# Nanobody design review: an archaeal MazG-like target

The starting design is a 118-residue nanobody that the model cannot place reliably on its target, an archaeal NTP pyrophosphohydrolase MazG-like domain-containing protein. All structures and binding outcomes here are computed rather than measured.

Target sequence: MKIKEAQDKIKEFDKARGWENCWDLKDLSLNITEEVGEFWSLIKWIDDEKQKKVIKENKDQVSDFIGDTLFLILKIANRTKVDAEKSLEETLKEYESRMPAEKIKEVKHANKFAGGIDNK

Starting nanobody: QWQLVESGGGLVQAGGSLRLSCTASGFSVSTYVMGWYRQTAGNEREWVAFIFSNGKTLYADSVKGRFTISRDNAKNTVYLQMNSLKPEDTAVYYCATFRSPFQKKISWGQGTPVTVSS

Co-folded model of the target and the binder:
Amino acid sequence: MKIKEAQDKIKEFDKARGWENCWDLKDLSLNITEEVGEFWSLIKWIDDEKQKKVIKENKDQVSDFIGDTLFLILKIANRTKVDAEKSLEETLKEYESRMPAEKIKEVKHANKFAGGIDNK
Amino acid sequence: QWQLVESGGGLVQAGGSLRLSCTASGFSVSTYVMGWYRQTAGNEREWVAFIFSNGKTLYADSVKGRFTISRDNAKNTVYLQMNSLKPEDTAVYYCATFRSPFQKKISWGQGTPVTVSS
Repeated sequence: MKIKEAQDKIKEFDKARGWENCWDLKDLSLNITEEVGEFWSLIKWIDDEKQKKVIKENKDQVSDFIGDTLFLILKIANRTKVDAEKSLEETLKEYESRMPAEKIKEVKHANKFAGGIDNK
Repeated sequence: QWQLVESGGGLVQAGGSLRLSCTASGFSVSTYVMGWYRQTAGNEREWVAFIFSNGKTLYADSVKGRFTISRDNAKNTVYLQMNSLKPEDTAVYYCATFRSPFQKKISWGQGTPVTVSS
């Protein structure tokens, strides 16, 4: 499923229920914040090895977090008349221009002292 | 802890009226979606009415024009005014709250039984 197709399906989901305008942007933002807070509560205060175990043991909760958050983001896109797929494409193009993979690879192969590349 | 306490159920003649109340504690009824569901023996709970944080209301087709959901933020209470009651409205009525339609965890009250005699 493409992101634009998902965005349109969510619009039809809301229309079929009369829900197009039942949550204001403030409500949707609160809902996303609460979803992130629930996910944060699952992983906060534990080290990296314990996080790996917790994620494995709670795959359903992680899946629900991702799905519910995507749904809410696309509802905001519908309410603001933003094309979410195009917005993401533009964001990726910007990031690629700022951090091209070929240049990052060359630094890694030729040099170990660069910050995030030089480990520790 | 979040708690929801329903009241106002009982026995009523067909054509009569009842007003159900749901008092919340631990959260504000104006923050989240508040709603009423009902359940008959052997069936799943069915949606009846919602009131959203912005004050918009929605009703199931079976109750439109007969039932009214409202809230009193000062009393932290949601109401269901049920008019022109029919025997088909006989059920246990539950107050509920949730943040979005896809949140798996819905907070429920204990239920208040309503019986409509013919």

Numbering is sequential along each chain and follows no antibody scheme. Every change is in the binder's CDR loops, and each variant is built on, and compared with, the best design so far.

## CDR2 and the middle of CDR3

Per the model, K56→H in CDR2 with F102→Q in CDR3 probably does not alter affinity for the target. Neither the variant nor its parent has a dependable placement, so contacts offer no explanation. The starting design stays.

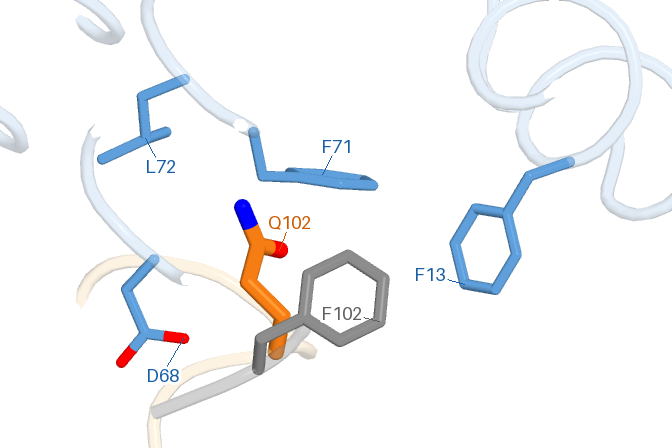
Binder F102→Q, with the old side chain in gray, the new one in orange, and target F13, D68, F71 and L72 in blue. These views use one predicted model apiece and draw its polar contacts as dashes; a bond that most other predictions lack is treated as absent in the text.

The predicted outcome of L58→F in CDR2 with F102→R is a loss of target engagement. The placement is still uncertain, and the effects of the added ring and the added charge cannot be separated. Neither change is kept.

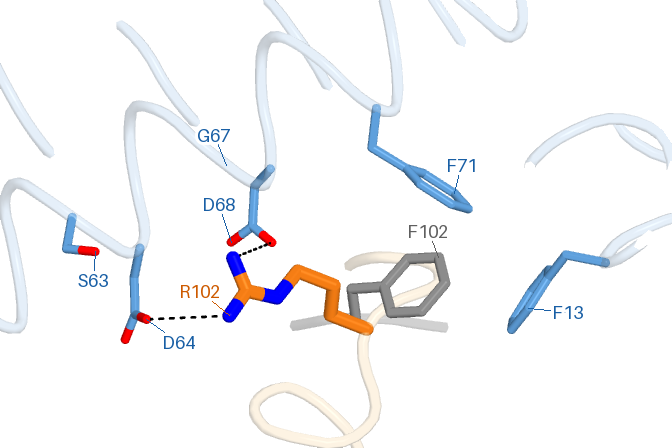
Binder F102→R with target F13, D64, D68 and F71.

Computed affinity following S100→Q in CDR3 turns out higher. The nanobody now takes a defined position, with Q100 resting against target W23, L72 and K75. Glutamine reaches farther than serine and plausibly fills space among these side chains while keeping a polar tip. This becomes the best design so far.

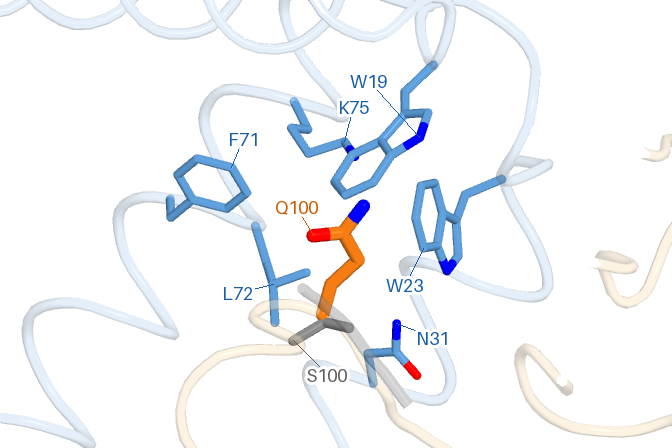
Binder S100→Q with target W23, N31, L72 and K75.

The model suggests that K56→N lowers affinity. Binder K56 lies against target C22, and with the shorter asparagine the complex is no longer placed reliably. The lysine contact may help steady this particular design, and K56 stays.

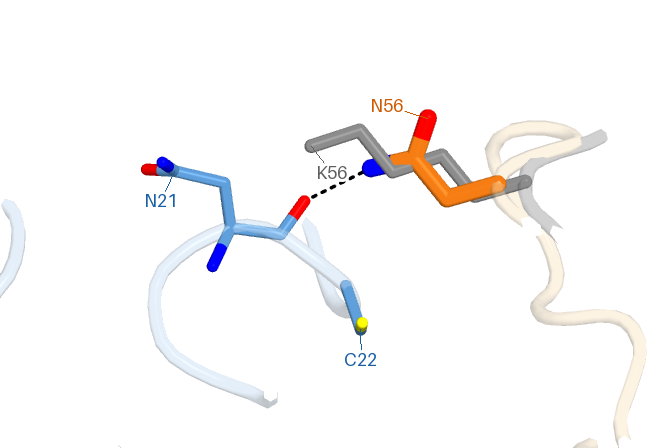
Binder K56→N with target N21 and C22.

For K56→N with Q100→T, the modelled result is a large loss of engagement. The placement again becomes uncertain. Since K56→N alone costs less, the threonine probably adds to the damage, perhaps because its short, branched side chain cannot span target W23, L72 and K75 as glutamine does. Both changes are dropped.

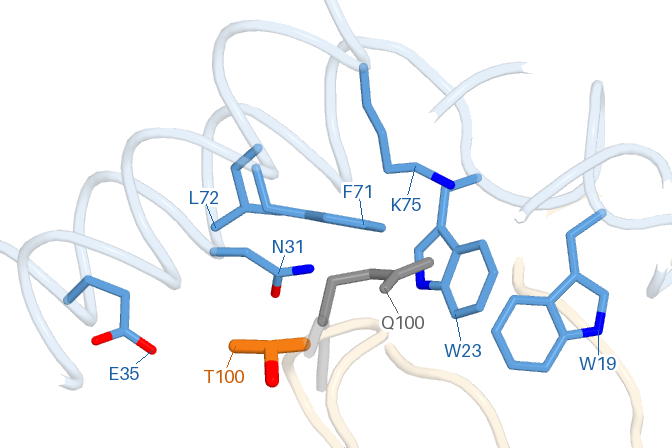
Binder Q100→T with target W23, N31, L72 and K75.

Predicted affinity after F52→A in CDR2 is far lower. The phenylalanine ring sits against target C22 and W23, and trimming it to a methyl group leaves no dependable binding position. That nonpolar contact appears to be an anchor, so F52 is retained.

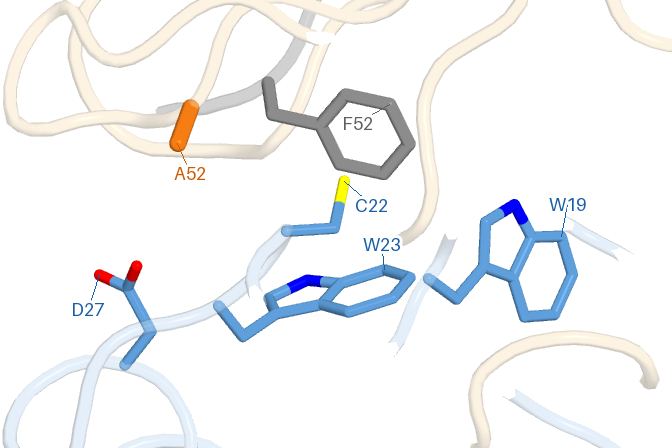
Binder F52→A with target W19, C22, W23 and D27.

## The target's acidic helices and the loop around W19

According to the model, Q103→R in CDR3 probably boosts affinity by a wide margin. Glutamine has no consistent partner here, whereas arginine lies against target D64 and forms salt bridges with both D64 and D68. Its long side chain and broad, positively charged tip suit two carboxylates about one helical turn apart.

Nearby contacts shift too. Binder Q100 gains a hydrogen bond to target N31 and binder P101 meets target E35, while the salt bridges from binder K104 to target D64 and from binder K105 to target E38 disappear. R103 joins Q100 in the best design so far.

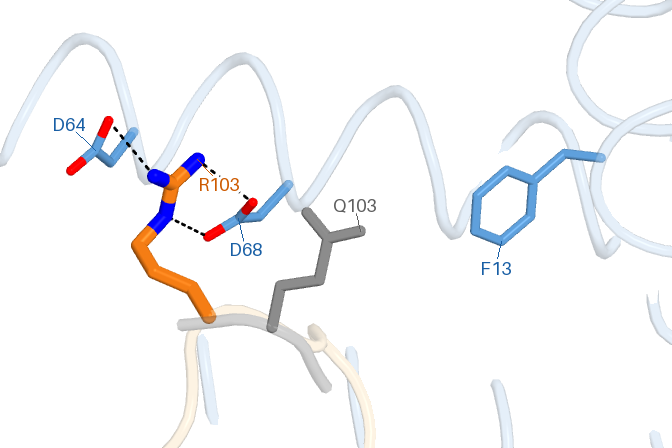
Binder Q103→R with target F13, D64 and D68.

The computed effect of L58→Q in CDR2 with K104→H in CDR3 is an improvement in engagement. Leucine only grazes target R17, G18, W19 and C22, while glutamine hydrogen bonds to the R17 backbone and to W19. At binder position 104, salt bridges with target E35 and E38 give way to a hydrogen bond to E35. Binder P101 and R103 also settle against target L72 and D68, respectively. The glutamine's polar contacts are a plausible source of the gain, but neither change is tested alone. Both are carried forward.

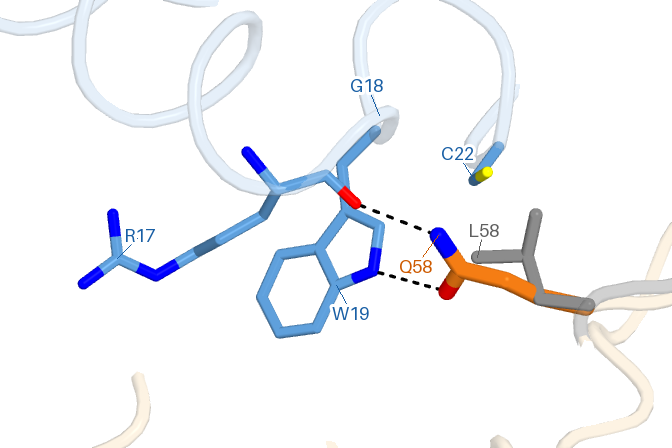
Binder L58→Q with target R17, G18, W19 and C22.

Modelled affinity following V33→I in CDR1 with R103→Y turns out much lower. Isoleucine keeps valine's contact with target W23, but the uncharged tyrosine loses the salt bridges to target D64 and D68 and finds no lasting replacement. Hydrogen bonds from binder N54 to target D24 and from binder Q100 to target K75 also go. Losing the arginine is the likelier cause, though the isoleucine may contribute. The pair is set aside.

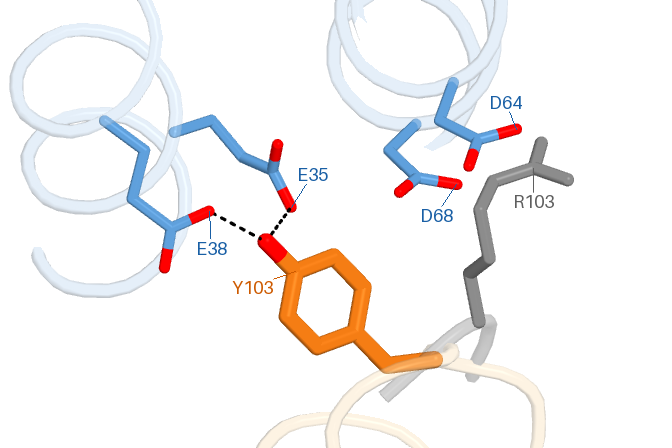
Binder R103→Y with target E35, E38, D64 and D68.

## CDR1 and the edge of CDR2

Per the model, S28→T in CDR1 probably lowers affinity. Neither serine nor threonine holds a steady contact with the target, so the contacts do not explain the loss. S28 stays.

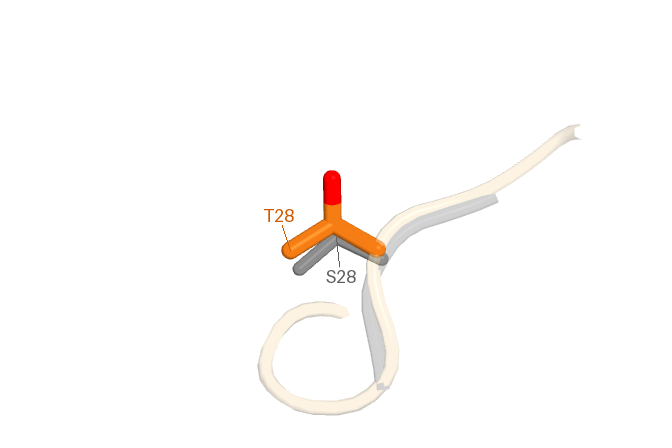
Binder S28→T, with no target residue near enough to be drawn.

For predicted engagement, K56→H makes essentially no difference. Lysine's contact with target C22 is replaced by a histidine that leans on target N21 and hydrogen bonds to its backbone. This looks like an even trade along the same loop, and the change is not adopted.

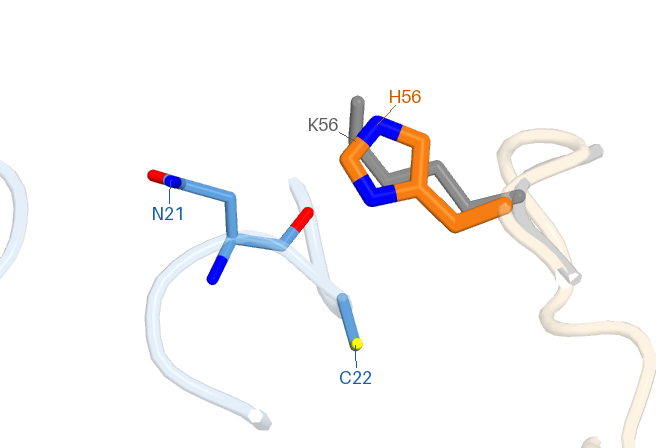
Binder K56→H with target N21 and C22.

## CDR3 across the acidic and aromatic surfaces

Affinity following R103→L is computed to be far lower. Leucine cannot pair with target D64 and D68 and makes no consistent contact. Binder N54 also loses its hydrogen bond to target D24, as does binder Q100 to target N31. This isolated change suggests that hydrophobic bulk cannot stand in for arginine's charge and reach. R103 stays.

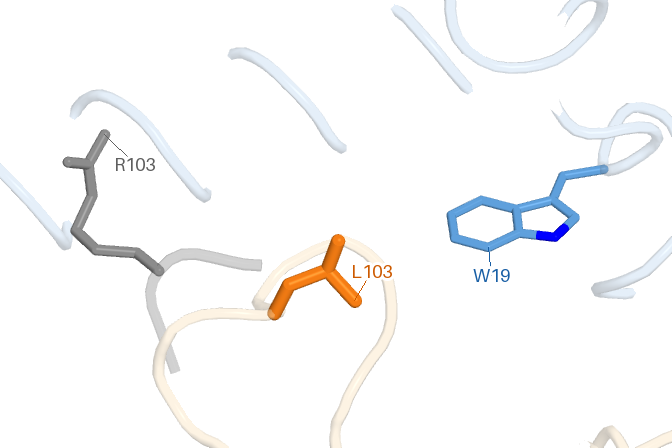
Binder R103→L with target W19, the old binder overlaid on the new pose.

The model indicates that F102→P with H104→Y sharply reduces affinity. Binder F102 nestles among target F13, W19, W23 and F71, whereas proline reaches only F13 and F71. Tyrosine at 104 loses histidine's hydrogen bond to target E35, and binder Q100 parts from target N31. Reduced aromatic contact, proline's constraint on the backbone and the lost polar bonds could each matter. Neither change is kept.

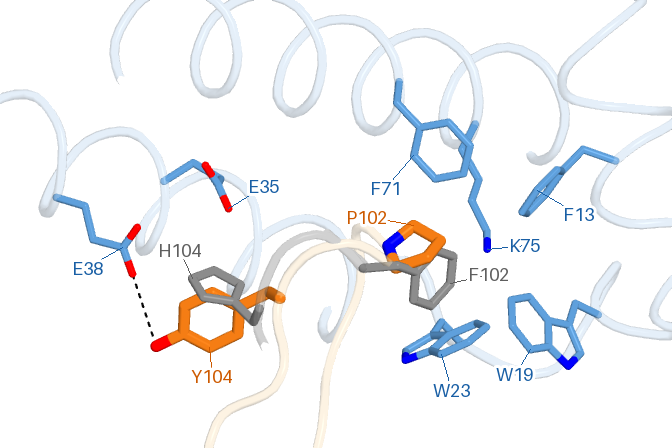
Binder F102→P and H104→Y with target F13, W19, W23, E35 and F71.

The expected outcome of V33→M with P101→K is a large loss of engagement. Methionine touches target W19 as well as W23, but lysine gives up proline's contacts with target E35, D68 and L72, and binder R99 loses its salt bridge to target E34. Proline may hold CDR3 in a useful shape, or the longer methionine may displace the binder. Both changes are discarded.

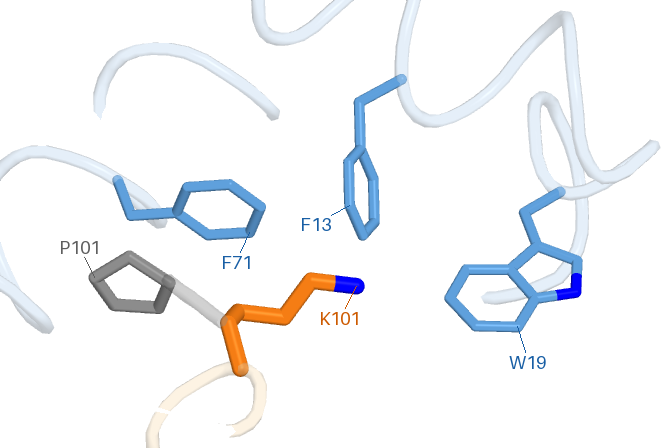
Binder P101→K with target F13, W19 and F71, the old binder overlaid on the new pose.

Predicted affinity after R103→A turns out much lower. Alanine merely brushes target D68, and arginine's salt bridges are gone. Binder H104 picks up a hydrogen bond to target D68 and binder K105 a salt bridge to target E38, apparently too little to compensate. As with leucine, hydrogen bonds to target D24 and N31 are lost, suggesting that R103 helps position the wider interface. It is retained.

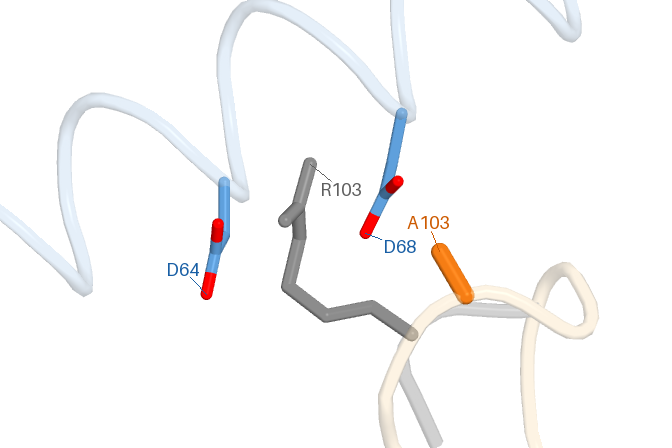
Binder R103→A with target D64 and D68.

## CDR2 beside target N21 and C22

Per the model, K56→N on the present best design probably leaves affinity unchanged. Asparagine exchanges the contact with target C22 for a hydrogen bond to the backbone of target N21, and binder Q58 gains one to the backbone of target G18. The same change is a predicted loss before R103, Q58 and H104 are in place, so the fuller interface may depend less on the lysine. K56 stays.

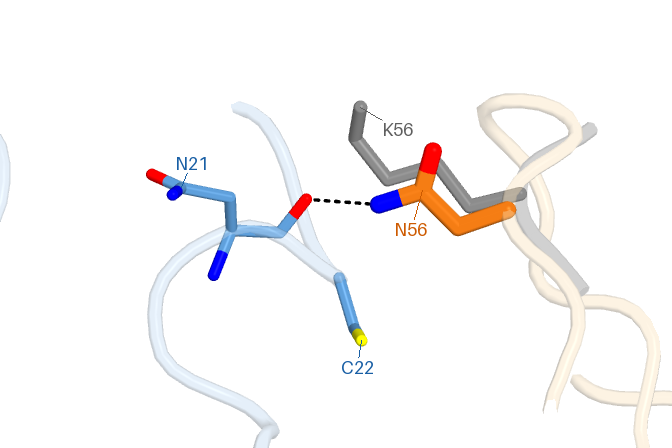
Binder K56→N beside target N21 and C22.

## The whole interface

The best design overall carries L58→Q, S100→Q, Q103→R and K104→H. Its predicted binding is far better than that of the starting design, and its interface is modelled with moderate confidence.

Final nanobody: QWQLVESGGGLVQAGGSLRLSCTASGFSVSTYVMGWYRQTAGNEREWVAFIFSNGKTQYADSVKGRFTISRDNAKNTVYLQMNSLKPEDTAVYYCATFRQPFRHKISWGQGTPVTVSS

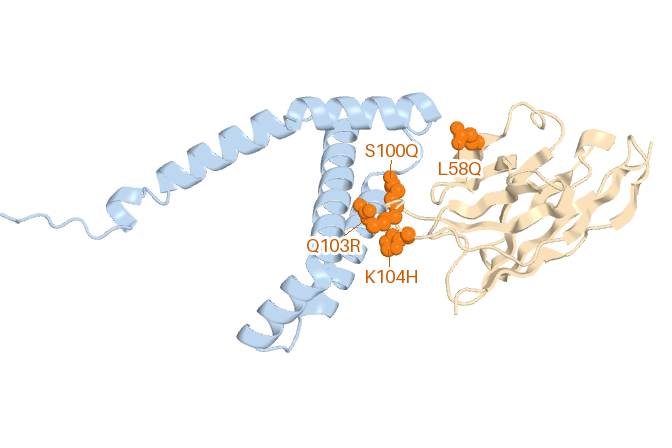
The final complex, with the target in pale blue, the binder in pale orange and the side chains that differ from the start as orange spheres.

The predictions favor a CDR3 that serves both the acidic and the aromatic surfaces of this target. The clearest preferences are arginine at binder position 103, pairing with target D64 and D68, and glutamine at 100, lying against target W23 and L72 while hydrogen bonding to N31 and K75. Between them, proline at 101 and phenylalanine at 102 look worth keeping, though that evidence comes from paired changes. Binder F98 adds aromatic contact with target W19 and W23, and binder R99 pairs with target E34 and E38, but neither is tested.

In CDR2, the predictions favor phenylalanine at 52 against target W19, C22 and W23. The hydrogen-bonding side chains of binder Q58 and of H104 in CDR3 are favored as a pair. Binder position 56 accepts histidine or asparagine once the rest is established, without gain.

They disfavor tyrosine, leucine or alanine at binder position 103, a short side chain at 100, removal of the ring at 52 and, for no evident reason, threonine at 28. Nor is extra positive charge enough by itself, since the variants carrying K101 or R102 both fare worse. Charge appears to pay where it can reach the target's carboxylates while leaving the neighboring nonpolar contacts intact.